# Mutations in a minibinder against TsaE

The target is the tRNA threonylcarbamoyladenosine biosynthesis protein TsaE from Alphaproteobacteria.

Target sequence: MAQYPNDNDGNALLALIALADENATRQLGSVLAACLRPLDVIALSGGLGAGKTTLVRAILHALGHAGEVPSPTFTLVQLYDLPLGGVAHVDLYRIADEGELQELGLDELLQTHLCLIEWPERAAASLPAECLTIRLAPGESDQARVAHFLGNPAWRRRLASLISGDG

Starting binder sequence: SLEEELEKLIEKYIQLIKVAIYETEKFIKDLRELLSMKKSEEREKEIRQATSTFRLQMEYNIGKIEKTLRRIGEAIERILSQ

Here is the predicted structure of the unmutated complex.
């Protein structure tokens, strides 16, 4: 189905942000958190050890969570009641099929929570077109990463201060 | 088979119970640490946040448990009607 209006862009590369080390990833999370709104969907992709959970922890702490942020690999969903509203940290690594996604209640979470989703590839058809995707890839050194931001024009505007580009 | 479907649902039910127990034990550990801190407005805010977060998490977990238990009952009824 063709989308209307013609300026309904698909997700495009909004920015590449070099992250020299883990501290840079934490700083990115803090700055990104300031741009977030209720019911946003942030898809975090990248391999094991890419820094996805580090970024989520930084976001959650900046949104007002004071305690530990456990990995949701075992629980699949960790929920947080924060000043911005409900936040869901979801890890889809172990999800095998659409039936398990439906049993997880991902659609309901997307309608009621700001969602931070690791391994979003397992739910690609279920994620809204308006989600922001952050792909963490290896950088030039062992500790370095590059964050690729992919999203629509509305996300480009929302992230303008973070990416400092005028694009 | 219907029997295989029932076994899968029971396994899922047990897993959901294990997650609920894990979350409860984590909450109790966190609460004990917070209660051991010096009284302050910040400590009170953290206790309230931890509690509301735990209630939100447990409501979600209980919802999944209740749904799975209902499906177990439905699967048993289908087996008994063969």
């Amino acid at each position: 189905m063709a989308q209307y209006p013609n300026d309904n862009d698909g997700n495009a590369l909004l920015a590449l942000i070099a992250l020299a080390d883990e501290n840079a990833t934490r700083q990115l999370g803090s700055v990104l958190a300031a741009c977030l709104r209720p019911l946003d969907v942030i898809a975090l992709s990248g391999g094991l050890g890419a820094g996805k959970t580090t970024l989520v922890r930084a976001i959650l702490h900046a949104l007002g969570h004071a305690g530990e942020v456990p990995s949701p690999t075992f629980t699949l969903v960790q929920l947080y009641d924060l000043p911005l509203g409900g936040v869901a940290h979801v890890d889809l690594y172990r999800i095998a099929d659409e039936g398990e996604l439906q049993e997880l209640g991902l659609d309901e979470l997307l309608q009621t929570h700001l969602c931070l989703i690791e391994w979003p590839e397992r739910a690609a058809a279920s994620l809204p077109a308006e989600c922001l995707t952050i792909r963490l890839a290896p950088g030039e050194s062992d500790q370095a990463r590059v964050a690729h931001f992919l999203g629509n024009p509305a996300w480009r505007r929302r992230l303008a201060s973070l990416i400092s580009g005028d694009g | 088979s219907l029997e295989e479907e029932l076994e899968k649902l029971i396994e899922k039910y047990i897993q959901l119970i294990k997650v609920a127990i894990y979350e409860t034990e984590k909450f109790i550990k966190d609460l004990r640490e917070l209660l051991s801190m010096k009284k302050s407005e910040e400590r009170e805010k953290e206790i309230r946040q931890a509690t509301s977060t735990f209630r939100l998490q447990m409501e979600y977990n209980i919802g999944k448990i209740e749904k799975t238990l209902r499906r177990i009952g439905e699967a048993i009824e289908r087996i008994l009607s063969q």

Every structure and every effect on binding described here comes from computation, not from an experiment.

## The contacts at target Glu103, Ala66 and Pro70

The first step makes two mutations, K12R on binder helix 1 and R71Y on helix 2. With the starting design as the baseline, the pair lowers predicted affinity and is set aside. Binder Lys12 and Arg71 both begin in salt bridges with target Glu103, and neither replacement can be placed reliably. Tyrosine gives up a positive charge, a plausible cost, but this step cannot separate the two mutations.

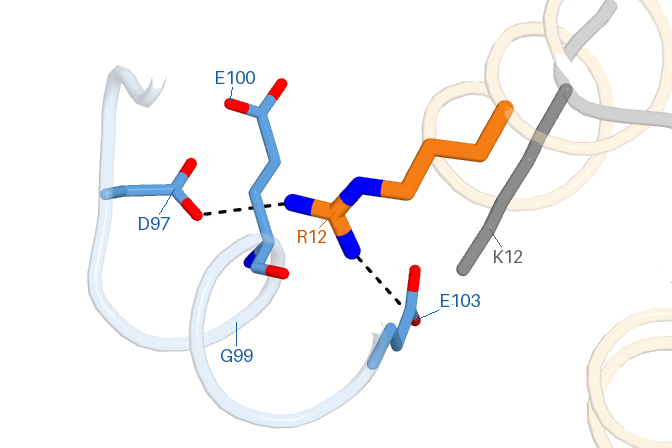
K12R beside target Asp97, Gly99, Glu100 and Glu103, with the old side chain gray, the new one orange and target residues blue. In every panel, a dashed line is a polar contact in that particular model; the text follows the consensus of the predictions, so the two can differ.

Next, binder helix 2 is changed by E46R. What follows for predicted binding is a large impairment, so the starting design remains the running best. Binder Glu46 rests against Ala66 in a target loop, whereas the variant has no dependable pose. The mutation reverses a charge, but the contact with an uncharged alanine does not explain the loss.

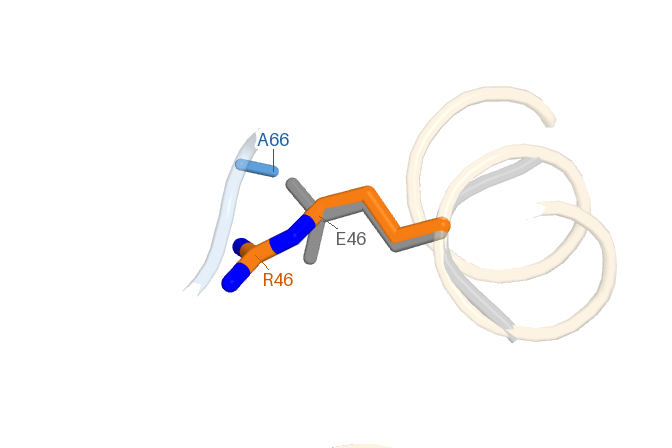
E46R near target Ala66, with the variant laid onto the earlier design's pose.

When K8R is introduced on helix 1, the modelled complex is tighter, and this variant becomes the running best. Binder Lys8 has no consistent contact with the target, while Arg8 forms a salt bridge with target Glu103. Both side chains are positive, so the gain probably comes from geometry: arginine reaches slightly farther, and its flat guanidinium group pairs well with a carboxylate.

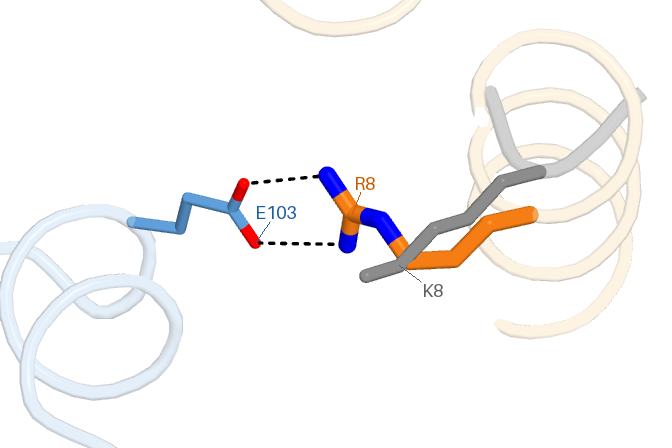
K8R and target Glu103.

Against the new running best, K26R on helix 1 sharply lowers predicted affinity, and the variant is dropped. Binder Lys26 lies against Pro70 in a target loop; where Arg26 would sit is uncertain. Arginine keeps both the charge and a long hydrocarbon stem, so the original contact offers no clear reason for the result.

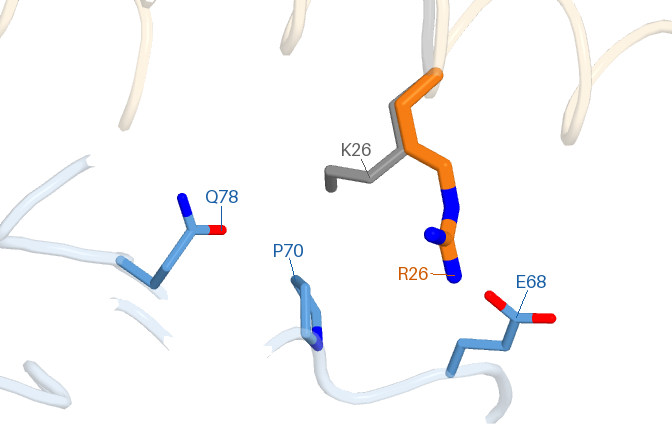
K26R laid onto the earlier design's pose, with target Glu68, Pro70 and Gln78.

## Along binder helix 2

The binder is now changed by Q49N. Predicted binding suffers greatly, and Gln49 stays. This binder glutamine hydrogen-bonds to the backbone of target Gly64 and Ala66. Asparagine has the same amide on a side chain one carbon shorter, so it may fail to reach that loop, although the variant yields no trustworthy pose in which to check.

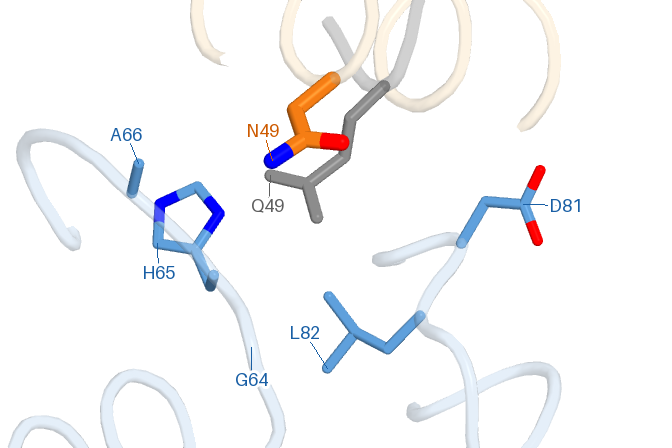
Q49N among target Gly64, His65, Ala66, Asp81 and Leu82.

When L56I and Q57M are introduced together, the modelled complex is far weaker, and neither is kept. Binder Leu56 sits against target Leu79 and Asp81, while binder Gln57 hydrogen-bonds to the backbone of target Val77 and Leu79 in the same strand. The positions of the replacements are unresolved. Methionine lacks glutamine's amide, and isoleucine branches closer to the backbone than leucine and suits a helix less well. Either change, or both, could be responsible.

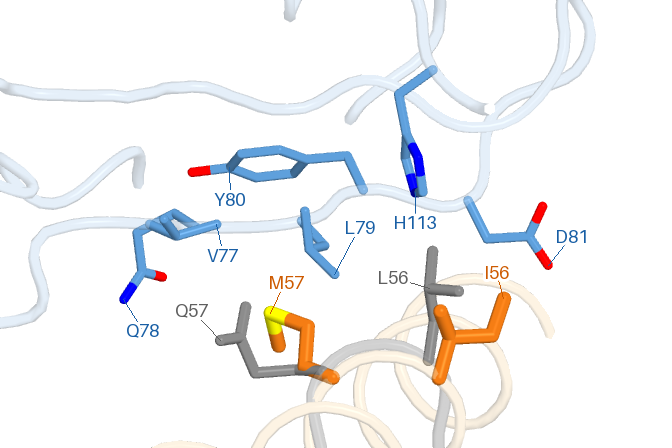
L56I and Q57M laid onto the earlier design's pose, with target Val77, Gln78, Leu79, Tyr80, Asp81 and His113.

With the running best as the baseline, R71A greatly lowers computed affinity, so Arg71 is retained. The variant cannot be positioned with confidence, but alanine has no way to reproduce the salt bridge from binder Arg71 to target Glu103. Because this mutation comes alone, it supports the suspicion from the first step that the charge at binder position 71 matters.

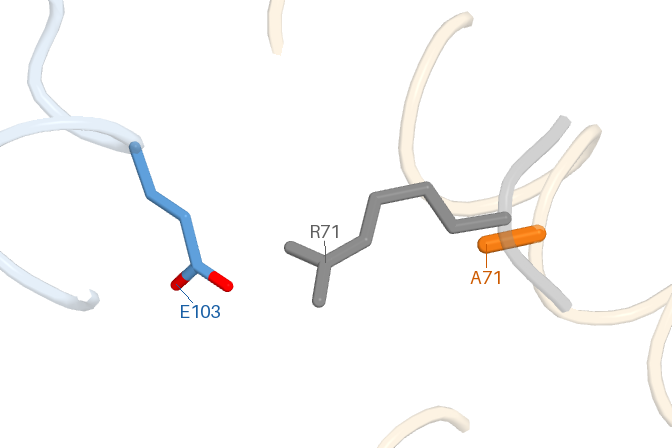
R71A and target Glu103.

## Hydrophobic contacts at target Phe74, Leu104 and Leu79

Helix 1 is changed by V19D. The predicted consequence is a severe loss of binding, and the mutation is discarded. Binder Val19 nestles against Phe74 and Thr75 in a target loop, while Asp19 has no reliable placement. A likely explanation is that a carboxylate pressed against a phenyl ring must shed water without gaining a compensating charge partner.

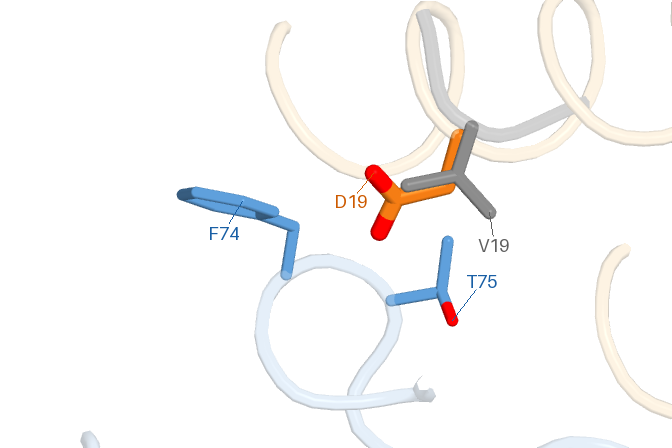
V19D beside target Phe74 and Thr75.

When K64L is introduced on helix 2, the complex is predicted to be tighter, and the running best now carries K8R and K64L. In the starting design, binder Lys64 hydrogen-bonds to the backbone of target Glu103, but going into this step it only leans on target Leu104. Binder Leu64 keeps that same partner. The contacts therefore show no obvious gain, though a nonpolar side chain plausibly makes a better neighbor for a leucine than a charged one does.

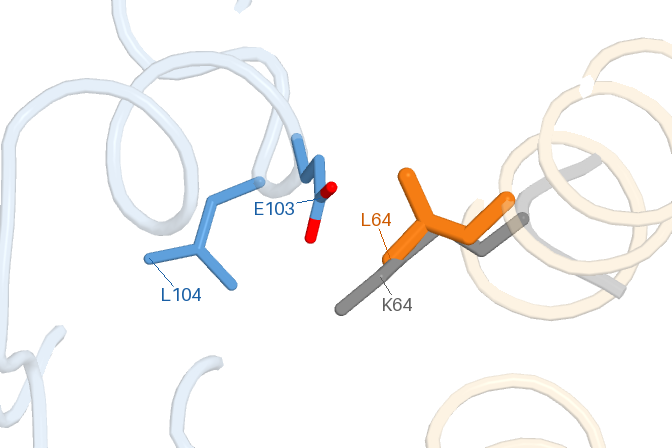
K64L with target Glu103 and Leu104.

Compared with this running best, L56K lowers expected affinity and is not carried forward. Binder Leu56 touches both Leu79 and Asp81 on the target strand. Lys56 stays against Asp81 and adds a salt bridge to it, but loses Leu79. The hydrophobic contact appears to be worth more here than the ion pair, perhaps because charged groups already interact well with water before binding.

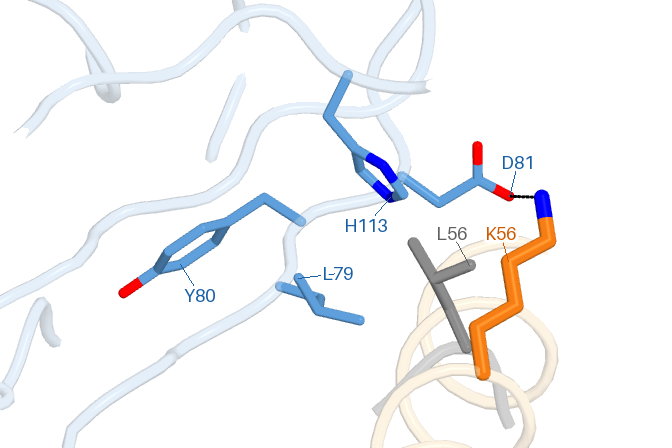
L56K with target Leu79, Tyr80, Asp81 and His113.

## The target's loop from Gly64 to Thr75 and the adjoining strand

The binder is next changed by K26R and E46R together. What follows is an enhancement of predicted binding, and both join the running best. Binder Arg26 preserves the lysine's contact with target Pro70 and adds a hydrogen bond to target Gln78. Binder Arg46 lies against target Ala66, just as the glutamate does.

The added hydrogen bond may help, but neither mutation can be given the credit. Each ranks far worse alone, in earlier designs that lack K64L, so the reversal could reflect the pairing, the changed background or the uncertainty of those earlier poses. The contacts do not settle which. A mutation's outcome in one design need not transfer to another.

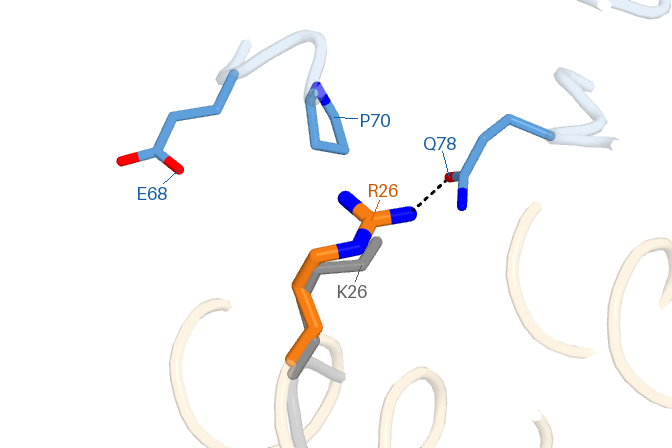
K26R with target Glu68, Pro70 and Gln78.

When Q15K is introduced on helix 1, the modelled complex is about as tight as before, and the running best is unchanged. Binder Gln15 only grazes target Phe74, and Lys15 brushes target Phe74 and Leu76 just as lightly. With so little contact in either case, this position seems to lie at the rim of the interface, where an added charge can remain in water.

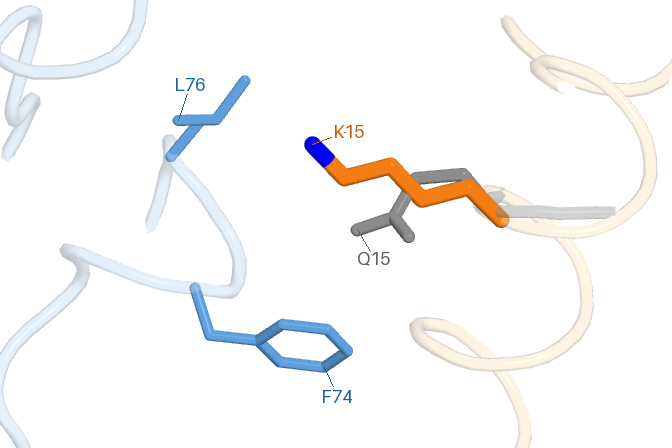
Q15K near target Phe74 and Leu76.

The mutation E23D, also on helix 1, keeps predicted affinity near the baseline of the running best, so Glu23 stays. Binder Glu23 and Asp23 each hydrogen-bond to Gln78 on the target strand. Like Q49N, this mutation shortens a side chain by one carbon while preserving its functional group. Here the partner remains within reach, which probably accounts for the tolerance.

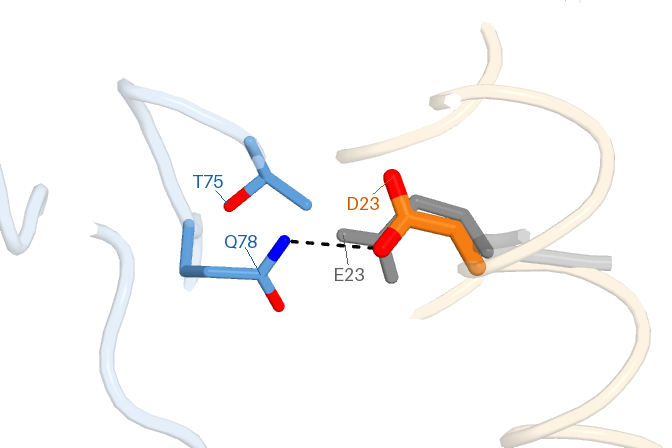
E23D with target Thr75 and Gln78.

Helix 2 is then changed by L56F. Computed binding is impaired, and the leucine is kept. Binder Phe56 contacts target Leu79 and Asp81, as Leu56 does, so the partners alone do not explain the difference. A larger, rigid ring may fit that surface less well. Taken with L56K, this suggests that the position is sensitive to shape as well as hydrophobicity.

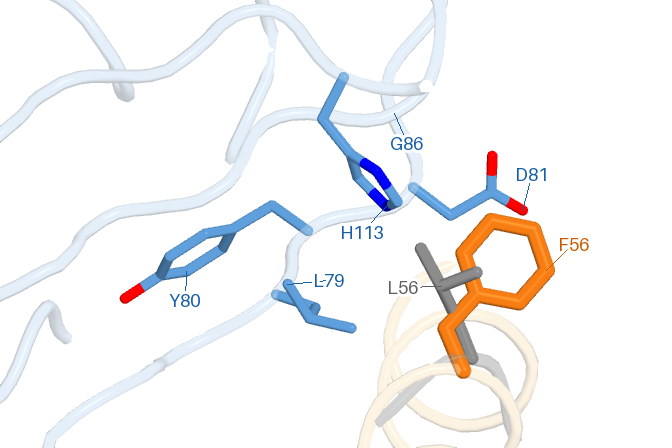
L56F among target Leu79, Tyr80, Asp81, Gly86 and His113.

When Q49R is introduced, the predicted complex is weaker, and the running best stands. Binder Gln49 hydrogen-bonds to the target backbone at Gly64 and Ala66. Arg49 keeps the bond to Gly64, loses the one to Ala66 and settles against target Leu82 and Pro83. The added packing apparently does not make up for the loss. With both a shorter and a longer side chain ranking lower, glutamine seems well matched to this loop.

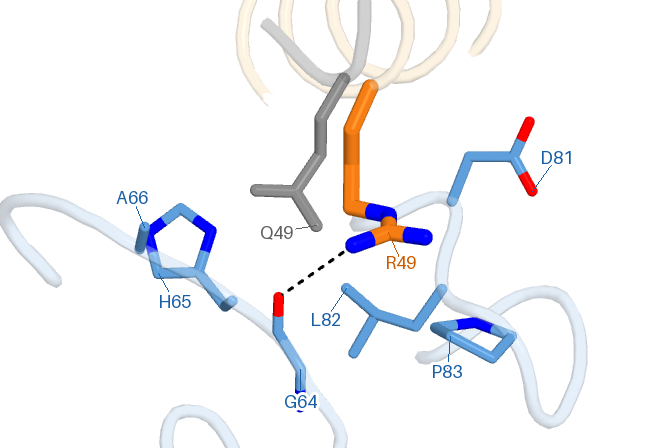
Q49R with target Gly64, His65, Ala66, Asp81, Leu82 and Pro83.

## The whole interface

The best design in the series carries K8R, K26R, E46R and K64L. It ranks far above the starting design in predicted binding, and its interface is modelled with confidence.

Final binder sequence: SLEEELERLIEKYIQLIKVAIYETERFIKDLRELLSMKKSEEREKRIRQATSTFRLQMEYNIGLIEKTLRRIGEAIERILSQ

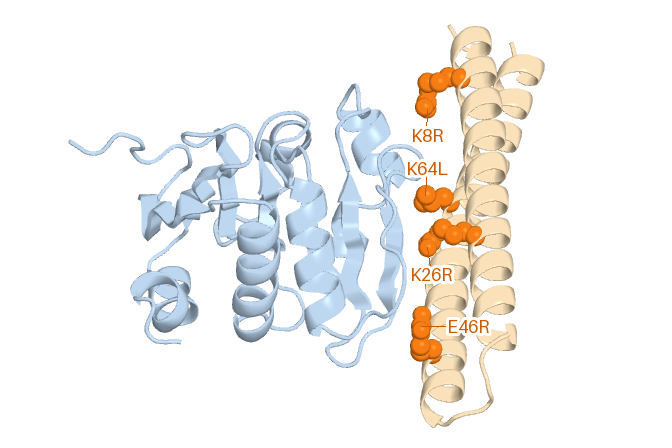
The whole final complex, with the target pale blue, the binder pale orange and the side chains that differ from the start as orange spheres.

Around target Glu103, the predictions favor positive charge, supplied by binder Arg8 and Arg71. Nearby, they prefer leucine to lysine at binder position 64, although neither Leu64 nor Lys12 is among the binder's main contacts in the final model.

Along the target strand, they favor hydrophobic packing combined with polar side chains that bond to the backbone. Binder Leu56 and Tyr60 cover target Leu79, and Tyr60 also contacts target Val77 and Leu109 and bonds to the backbone of target Leu104. Binder Gln57 bonds to the strand's backbone, while binder Ser52 and Thr53 engage target Asp81. Of these binder residues, only Leu56 is tested on its own.

At the target loop, the models favor glutamine at binder position 49, and binder Val19 and the untested Tyr22 against target Phe74 and Thr75. Arginines at binder positions 26 and 46 are favored as a pair, in a design already carrying Arg8 and Leu64. Binder position 23 accepts either acidic residue opposite target Gln78, and position 15 takes glutamine or lysine.

The predictions argue against putting charge at the binder's nonpolar positions 19 and 56, enlarging Leu56 to an aromatic ring, shortening or lengthening Gln49, and removing the positive side chain at position 71.